User: The target is oligoendopeptidase F from Phytoplasma.

Target sequence: MQIEELLKNEVFTKKMKRYIEFESTLDSLNGGGRGFTSLCETLYETKMHISDTFYEFINNLDETLQEFKKIIKVKKVFLKELIKEEYKLDDEYFRDLYNKIL

Starting minibinder: SLSKTEILIAIALIIIIIIQKFINDLLKNGELFSEEEKEELKKAKKRLSKLIDKQVEKYPELAEFVEKVQELVKNNPDMTPDEIAETSLAAL

Folding the sequences together gives this model.
């Protein structure tokens, strides 16, 4: 009953759809396949074999990406917990509603 | 033709441009972020721009390629990171 009531609640479903869209955007950076992930792996495997200036360039890039990922990871957790707290959901109910709205 | 080093730098520049596009996409939903978080995201994007500028200055033969990748991203907002990477590599 709680799940069915929440699925009909427009305010809740809008918040969940925004969270789902946010998470989908984040997942696009970690998508499988030969494209983006393969390029990142190639750079990290070769950085020590090219030059000190290339190595420093890649490390500066990595430092920037780590700082960015930290902001995003913290925000993702915060947004999920706000929804869980407002609607009194545990992780199992949150996942079930997430999958039904997806 | 491009040296091995220049090819690897081009690959890094593709990655940088993809991340900048991703930051722009996040900022379009800026209501989700505090002003401090937005400032940190803009600062990261600016540092990435400085990295691009430095590499293009050192390797001016990559300038046209960088512009093509930036235009690809600007003109195709729904492209995924994988699609951008594969298309950009094919143009290299």
């Amino acid at each position: 009953m709680q799940i069915e009531e929440l699925l009909k609640n427009e305010v809740f479903t809008k918040k969940m759809k925004r969270y789902i869209e946010f998470e989908s955007t984040l997942d696009s950076l970690n998508g499988g396949g030969r494209g983006f992930t393969s390029l990142c792996e190639t750079l990290y495997e070769t950085k020590m074999h090219i030059s000190d200036t290339f190595y420093e360039f890649i490390n500066n890039l990595d430092e920037t990406l780590q700082e960015f990922k930290k902001i995003i990871k913290v925000k993702k957790v915060f947004l999920k917990e706000l929804i869980k707290e407002e609607y009194k959901l545990d992780d199992e109910y949150f996942r079930d509603l997430y999958n039904k709205i997806l | 033709s491009l040296s091995k080093t220049e090819i690897l730098i081009a690959i890094a520049l593709i990655i940088i441009i993809i991340i900048q596009k991703f930051i722009n996409d996040l900022l379009k939903n800026g209501e989700l972020f505090s002003e401090e978080e937005k400032e940190e995201l803009k600062k990261a994007k600016k540092r990435l721009s400085k990295l691009i500028d430095k590499q293009v200055e050192k390797y001016p033969e990559l300038a046209e390629f960088v512009e093509k990748v930036q235009e690809l991203v600007k003109n195709n907002p729904d492209m995924t990171p994988d699609e951008i990477a594969e298309t950009s590599l094919a143009a290299l």

Reply: However plausible they seem, the structures and binding effects discussed here are computed, not measured.

User: What does p.Asp82Glu do in the binder's helix 4?

Reply: Predicted affinity is about the same. Asp82 hydrogen-bonds to the backbone of target Phe36, whereas the longer glutamate forms a salt bridge with target Arg34. One polar contact seems to replace another of similar value, and the starting design remains the running best.

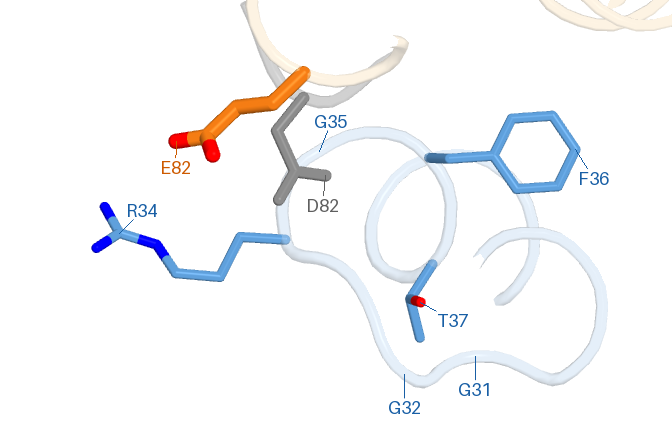
Binder p.Asp82Glu near target Arg34 and Phe36, with the old side chain gray, the new one orange and target residues blue. Here and below, any dashes link polar atoms that lie close in one sampled model; the description keeps to bonds found in a majority of the models.

User: What about p.Ile16Tyr, in helix 1?

Reply: It is predicted to weaken binding greatly. Ile16 rests against target Phe57 and Leu61, but the mutant has no reliable bound arrangement. A large ring with a polar hydroxyl probably fits this hydrophobic spot poorly, so isoleucine stays.

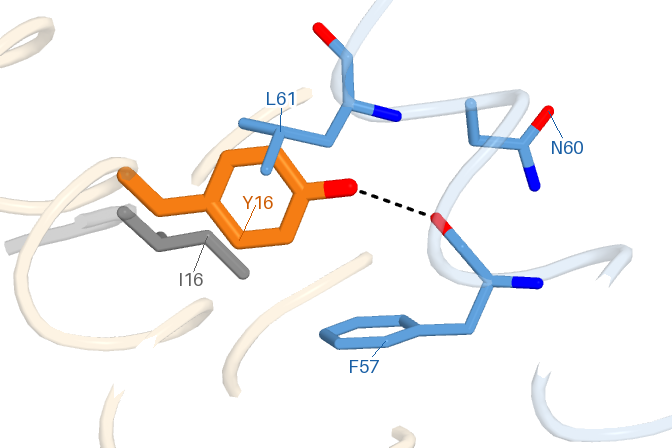
Binder p.Ile16Tyr beside target Phe57, Asn60 and Leu61.

User: And p.Ile18Val, on the same helix?

Reply: The prediction hardly moves. Valine is a carbon smaller but still reaches target Phe36, as isoleucine does, so that extra carbon appears dispensable. The running best is unchanged.

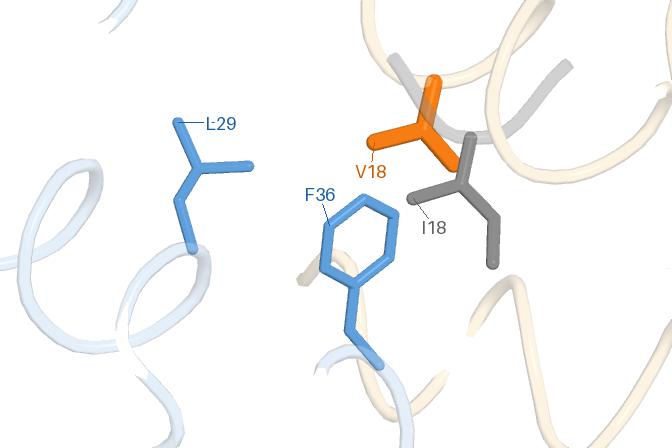
Binder p.Ile18Val with target Leu29 and Phe36.

User: How does p.Leu8Ala fare?

Reply: This mutant comes out far behind in the prediction. Leu8, early in helix 1, lies against target Ile50 and Phe54. Alanine keeps Phe54 and touches target Thr46 but loses Ile50, while binder Ile11 parts from target Leu43. A methyl group likely leaves this hydrophobic patch underfilled, and leucine is retained.

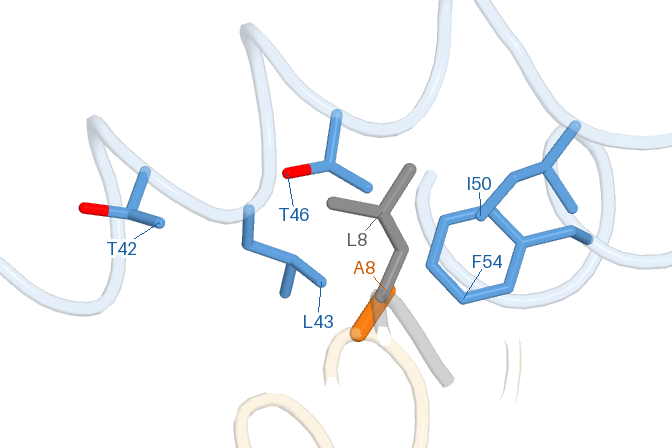
Binder p.Leu8Ala among target Leu43, Thr46, Ile50 and Phe54.

User: What if p.Ile16His is combined with p.Ala85Arg in helix 4?

Reply: Predicted affinity is much lower, and neither is kept. Originally Ile16 meets target Phe57 and Leu61, and Ala85 meets target Gly35; the mutant cannot be placed with confidence. Histidine, like tyrosine, may be too polar and the wrong shape for position 16, but this pair alone cannot assign the blame.

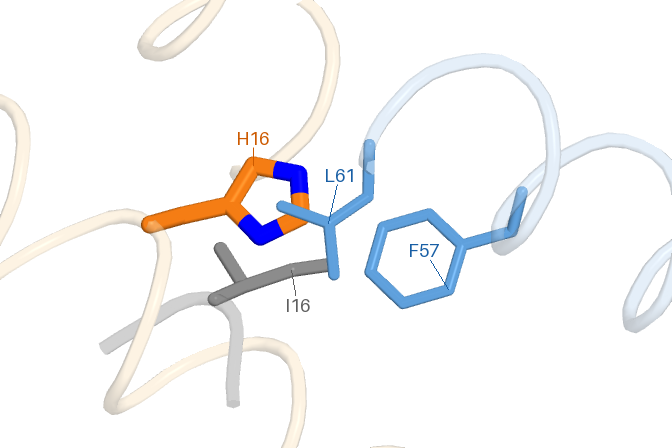
Binder p.Ile16His next to target Phe57 and Leu61.

User: What happens with p.Pro81Tyr in helix 4?

Reply: The mutation is predicted to weaken binding. Proline sits against target Ser28 and Phe36, while tyrosine keeps only Ser28. The compact proline ring may suit this corner better than a long aromatic side chain, and it stays.

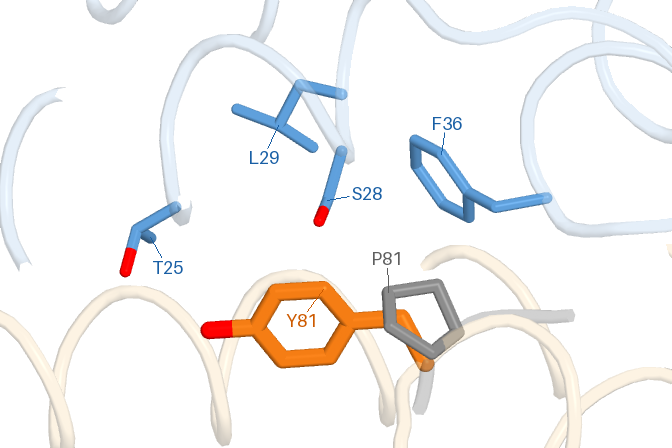
Binder p.Pro81Tyr near target Ser28, Leu29 and Phe36.

User: Suppose p.Leu8Ala is paired with p.Glu39Ser, in helix 2?

Reply: The pair comes out behind in the prediction and is dropped. Ala8 again keeps target Phe54 and loses Ile50, consistent with an underfilled patch. Binder position 39 makes no lasting target contact as either glutamate or serine, so the contacts don't explain why the setback is smaller than with p.Leu8Ala alone.

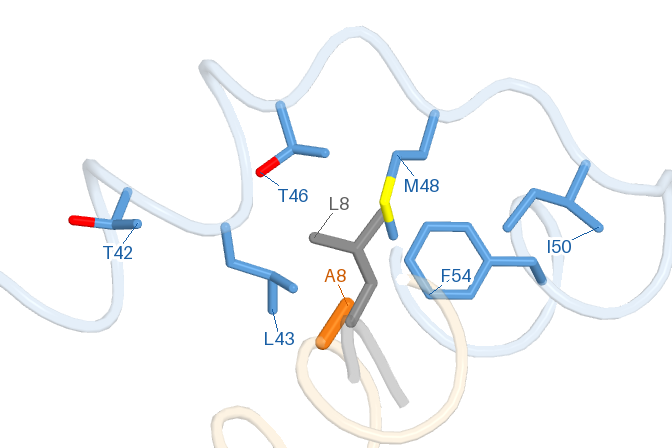
Binder p.Leu8Ala, from the double mutant, with target Thr46, Ile50 and Phe54.

User: How about p.Ile11Met in helix 1 with p.Gln55Asp in helix 2?

Reply: Together they are predicted to weaken binding sharply. In the running best, Ile11 touches target Leu39 and Leu43, and Gln55 lies against target Phe57. The mutant yields no dependable complex. Flexible methionine could fit less snugly, or aspartate's charge could be unwelcome beside an aromatic ring; the effects can't be separated, and neither mutation is kept.

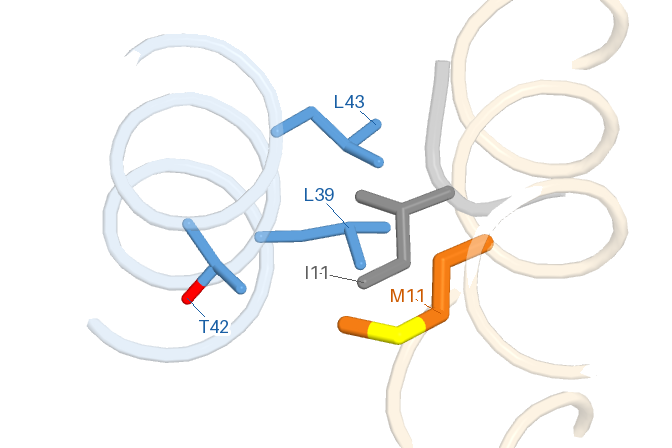
Binder p.Ile11Met with target Leu39, Thr42 and Leu43.

User: What does p.Ala85Arg do by itself?

Reply: It comes out roughly level in the prediction, so alanine stays. Arginine only grazes target Gly35, which alanine sits against, and binder Leu8 and Ile11 lose some packing while binder Leu32 and Phe33 gain some. This tolerance suggests that histidine was the main problem in the earlier pairing with p.Ile16His.

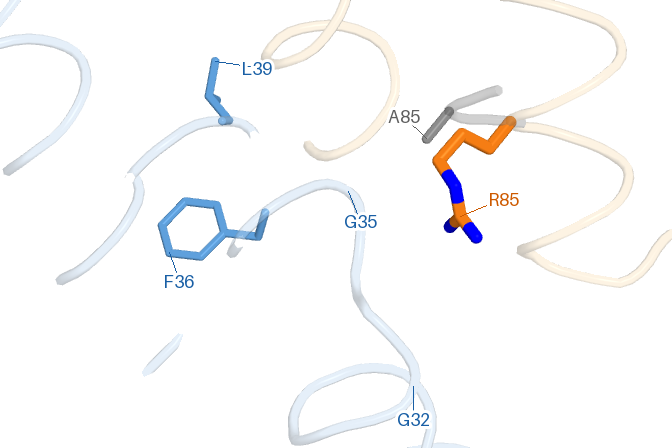
Binder p.Ala85Arg near target Gly35, Phe36 and Leu39.

User: And p.Ala12Tyr, in helix 1?

Reply: Predicted affinity is far lower. Ala12 nestles against target Leu43 and Phe57, and with tyrosine no trustworthy binding mode emerges. There is probably too little room for a ring where the helix approaches the target so closely. Alanine is retained.

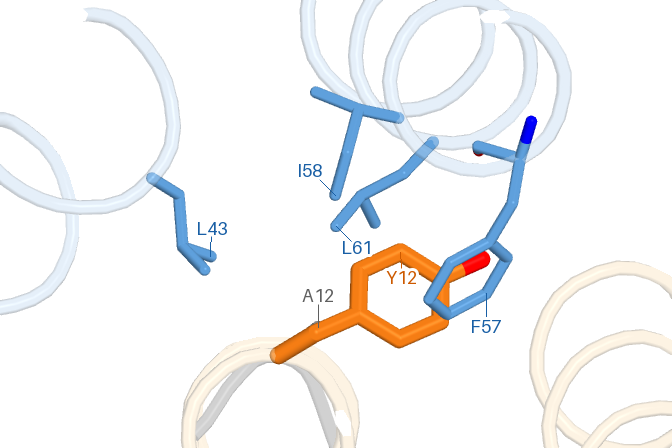
Binder p.Ala12Tyr, laid onto the earlier design's pose, among target Leu43, Phe57, Ile58 and Leu61.

User: What comes of p.Ala44Ile in helix 2?

Reply: It is predicted to strengthen binding. Alanine scarcely reaches target Thr64, whereas isoleucine settles against target Glu67 and Phe68. The larger hydrophobic side chain seems to fill spare room, though binder Pro81 loses touch with target Phe36. This mutant becomes the running best.

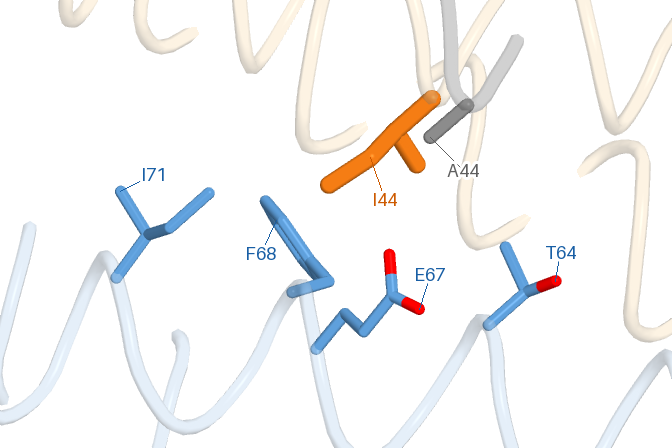
Binder p.Ala44Ile with target Thr64, Glu67 and Phe68.

User: On that background, what does p.Thr5Leu do?

Reply: Predicted affinity is essentially unchanged. Near the start of helix 1, threonine touches target Ile50 and leucine touches target Phe54 instead, while binder Asp82 loses contact with target Gly33 and Arg34. Trading one hydrophobic partner for another apparently adds little, and threonine stays.

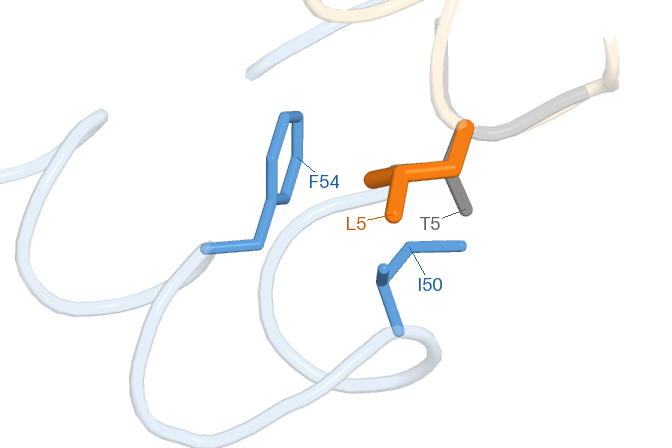
Binder p.Thr5Leu beside target Ile50 and Phe54.

User: And p.Leu27Ile, toward the other end of that helix?

Reply: The mutant comes out about even in the prediction and isn't carried forward. Neither side chain contacts the target consistently, which would explain the indifference. A hydrogen bond appears between binder Lys58 and target Thr53, without evident benefit.

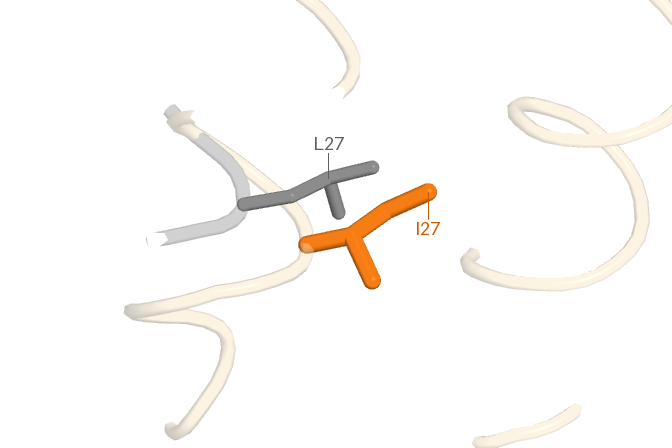
Binder p.Leu27Ile, with no target residue close enough to be drawn.

User: What about p.Glu37Asp in helix 2 together with p.Pro81Leu?

Reply: Predicted affinity is lower, so both are discarded. Aspartate preserves glutamate's packing and salt bridge with target Lys75. Pro81 only brushes target Ser28 in the running best, and leucine only brushes target Thr25 and Phe36. Binder Thr5 also loses target Ile50. Replacing proline may be costly, as with tyrosine, but these modest contact changes don't identify the cause.

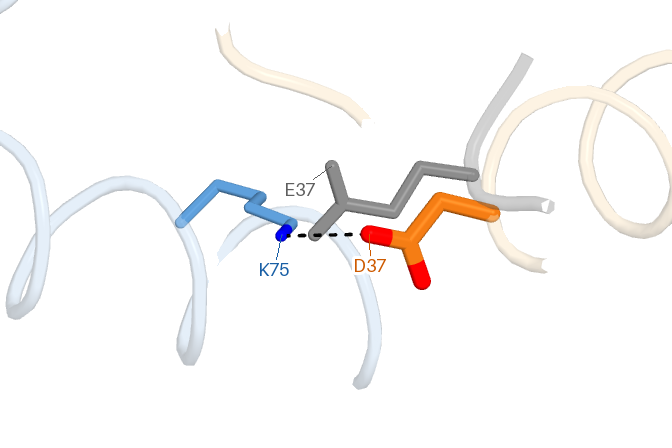
Binder p.Glu37Asp beside target Lys75.

User: How does p.Gln55Tyr fare?

Reply: It comes out behind in the prediction. Tyrosine keeps glutamine's contact with target Phe57 and adds target Thr53, but binder Thr5, Ile19 and Glu37 lose packing against target Ile50, Leu65 and Lys75, respectively. The ring may nudge the binder out of its seat, so glutamine stays.

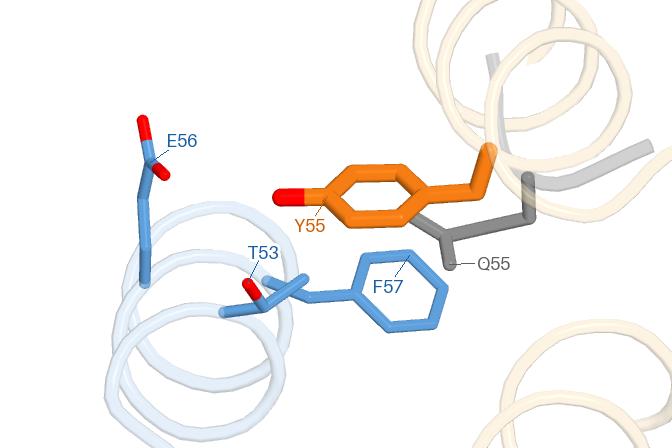
Binder p.Gln55Tyr with target Thr53, Glu56 and Phe57.

User: What does p.Leu26Phe do in helix 1?

Reply: Predicted affinity is higher. Leucine touches target Phe22, Phe68 and Ile72; phenylalanine keeps these and extends to target Glu21 and Thr25. Binder Phe33 also gains contact with target Ile72. This aromatic-rich site seems to have room for a broad ring, and the mutation joins p.Ala44Ile in the running best.

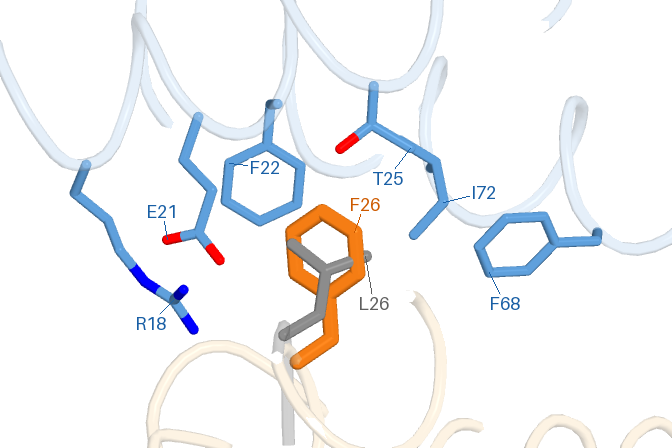
Binder p.Leu26Phe among target Glu21, Phe22, Thr25, Phe68 and Ile72.

User: And p.Leu51Met in helix 2 with p.Leu89Gln in helix 4?

Reply: The pair comes out ahead in the prediction and is carried forward. Methionine keeps leucine's contact with target Phe57 and adds target Asn60, while Gln89 lies against target Leu39 as Leu89 did. Elsewhere, binder Leu8, Ile15 and Pro81 gain packing, and binder Phe22, Phe33 and Arg47 lose some. Methionine's reach may help, or glutamine may suit a partly exposed position, but neither can be credited alone.

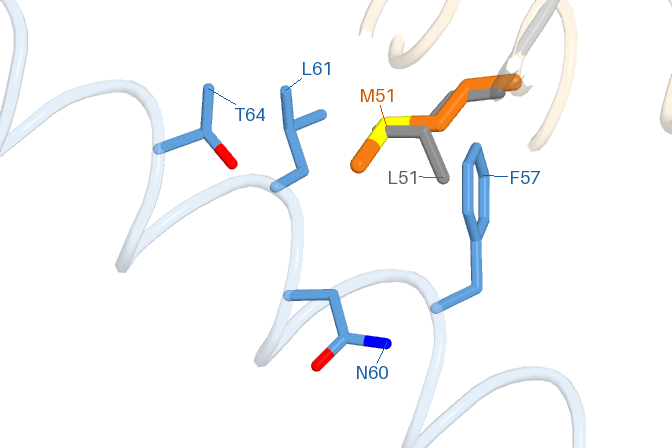
Binder p.Leu51Met near target Phe57, Asn60 and Leu61.

User: What about p.Lys58Glu in helix 2 with p.Glu86Leu in helix 4?

Reply: Predicted affinity stays much the same, and the running best stands. Lys58 has only a glancing contact with target Thr53, and glutamate has no stable one. Position 86 rests on target Gly35 as either glutamate or leucine. Both positions look peripheral, although opposing effects could cancel.

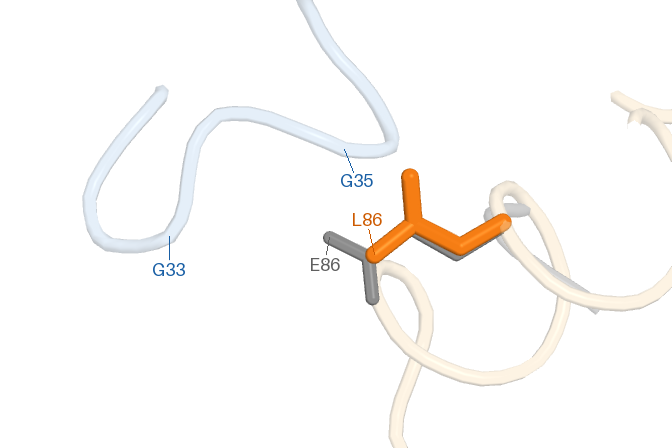
Binder p.Glu86Leu near target Gly33 and Gly35.

User: Which design is best overall?

Reply: The one carrying p.Leu26Phe, p.Ala44Ile, p.Leu51Met and p.Leu89Gln. It comes out far ahead of the starting design in the prediction, with a confidently modelled interface.

Its sequence is: SLSKTEILIAIALIIIIIIQKFINDFLKNGELFSEEEKEELKKIKKRLSKMIDKQVEKYPELAEFVEKVQELVKNNPDMTPDEIAETSQAAL

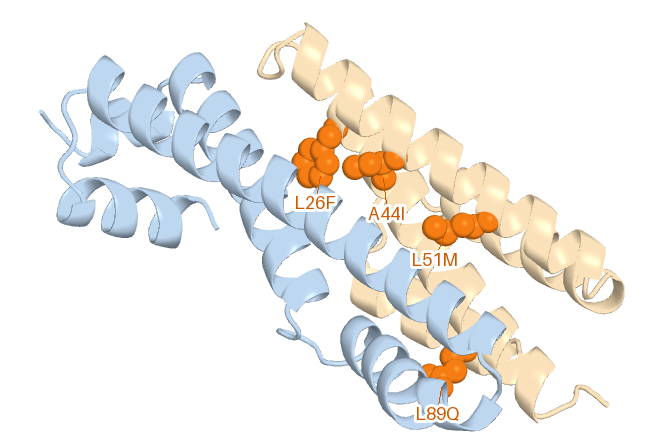
The whole final complex, with the target pale blue, the binder pale orange and side chains that differ from the start as orange spheres.

User: What does this target want from a binder?

Reply: The predictions favor a long hydrophobic face on binder helix 1, with side chains sized to each site. Position 8 suits leucine against target Ile50 and Phe54, position 12 a small alanine near target Phe57, and position 16 isoleucine against target Phe57 and Leu61. Binder Ile11, Ile15 and Ile18 cover the patch around target Phe36, Leu39 and Leu43, with valine tolerated at 18. Binder Ile19, Phe22 and Ile23 meet target Phe68, though they are untested.

Extra hydrophobic bulk is favored where there seems to be room: phenylalanine at binder position 26, among target Phe22, Phe68 and Ile72, and isoleucine at 44, by target Glu67. Binder Met51 and Gln89 are supported only as a pair. Around this core, the model retains salt bridges from binder Glu37 to target Lys75 and from binder Arg47 to target Glu67, and hydrogen bonds from binder Asp82 to the target backbone around Gly35.

The predictions argue against shrinking binder Leu8 to alanine, putting tyrosine at 12, 16, 55 or 81 and, by inference, putting histidine at 16. Substitutions at binder positions 5, 27, 82 and 85 bring little predicted change. A new contact appears most useful when it fills available space and leaves the main hydrophobic face seated.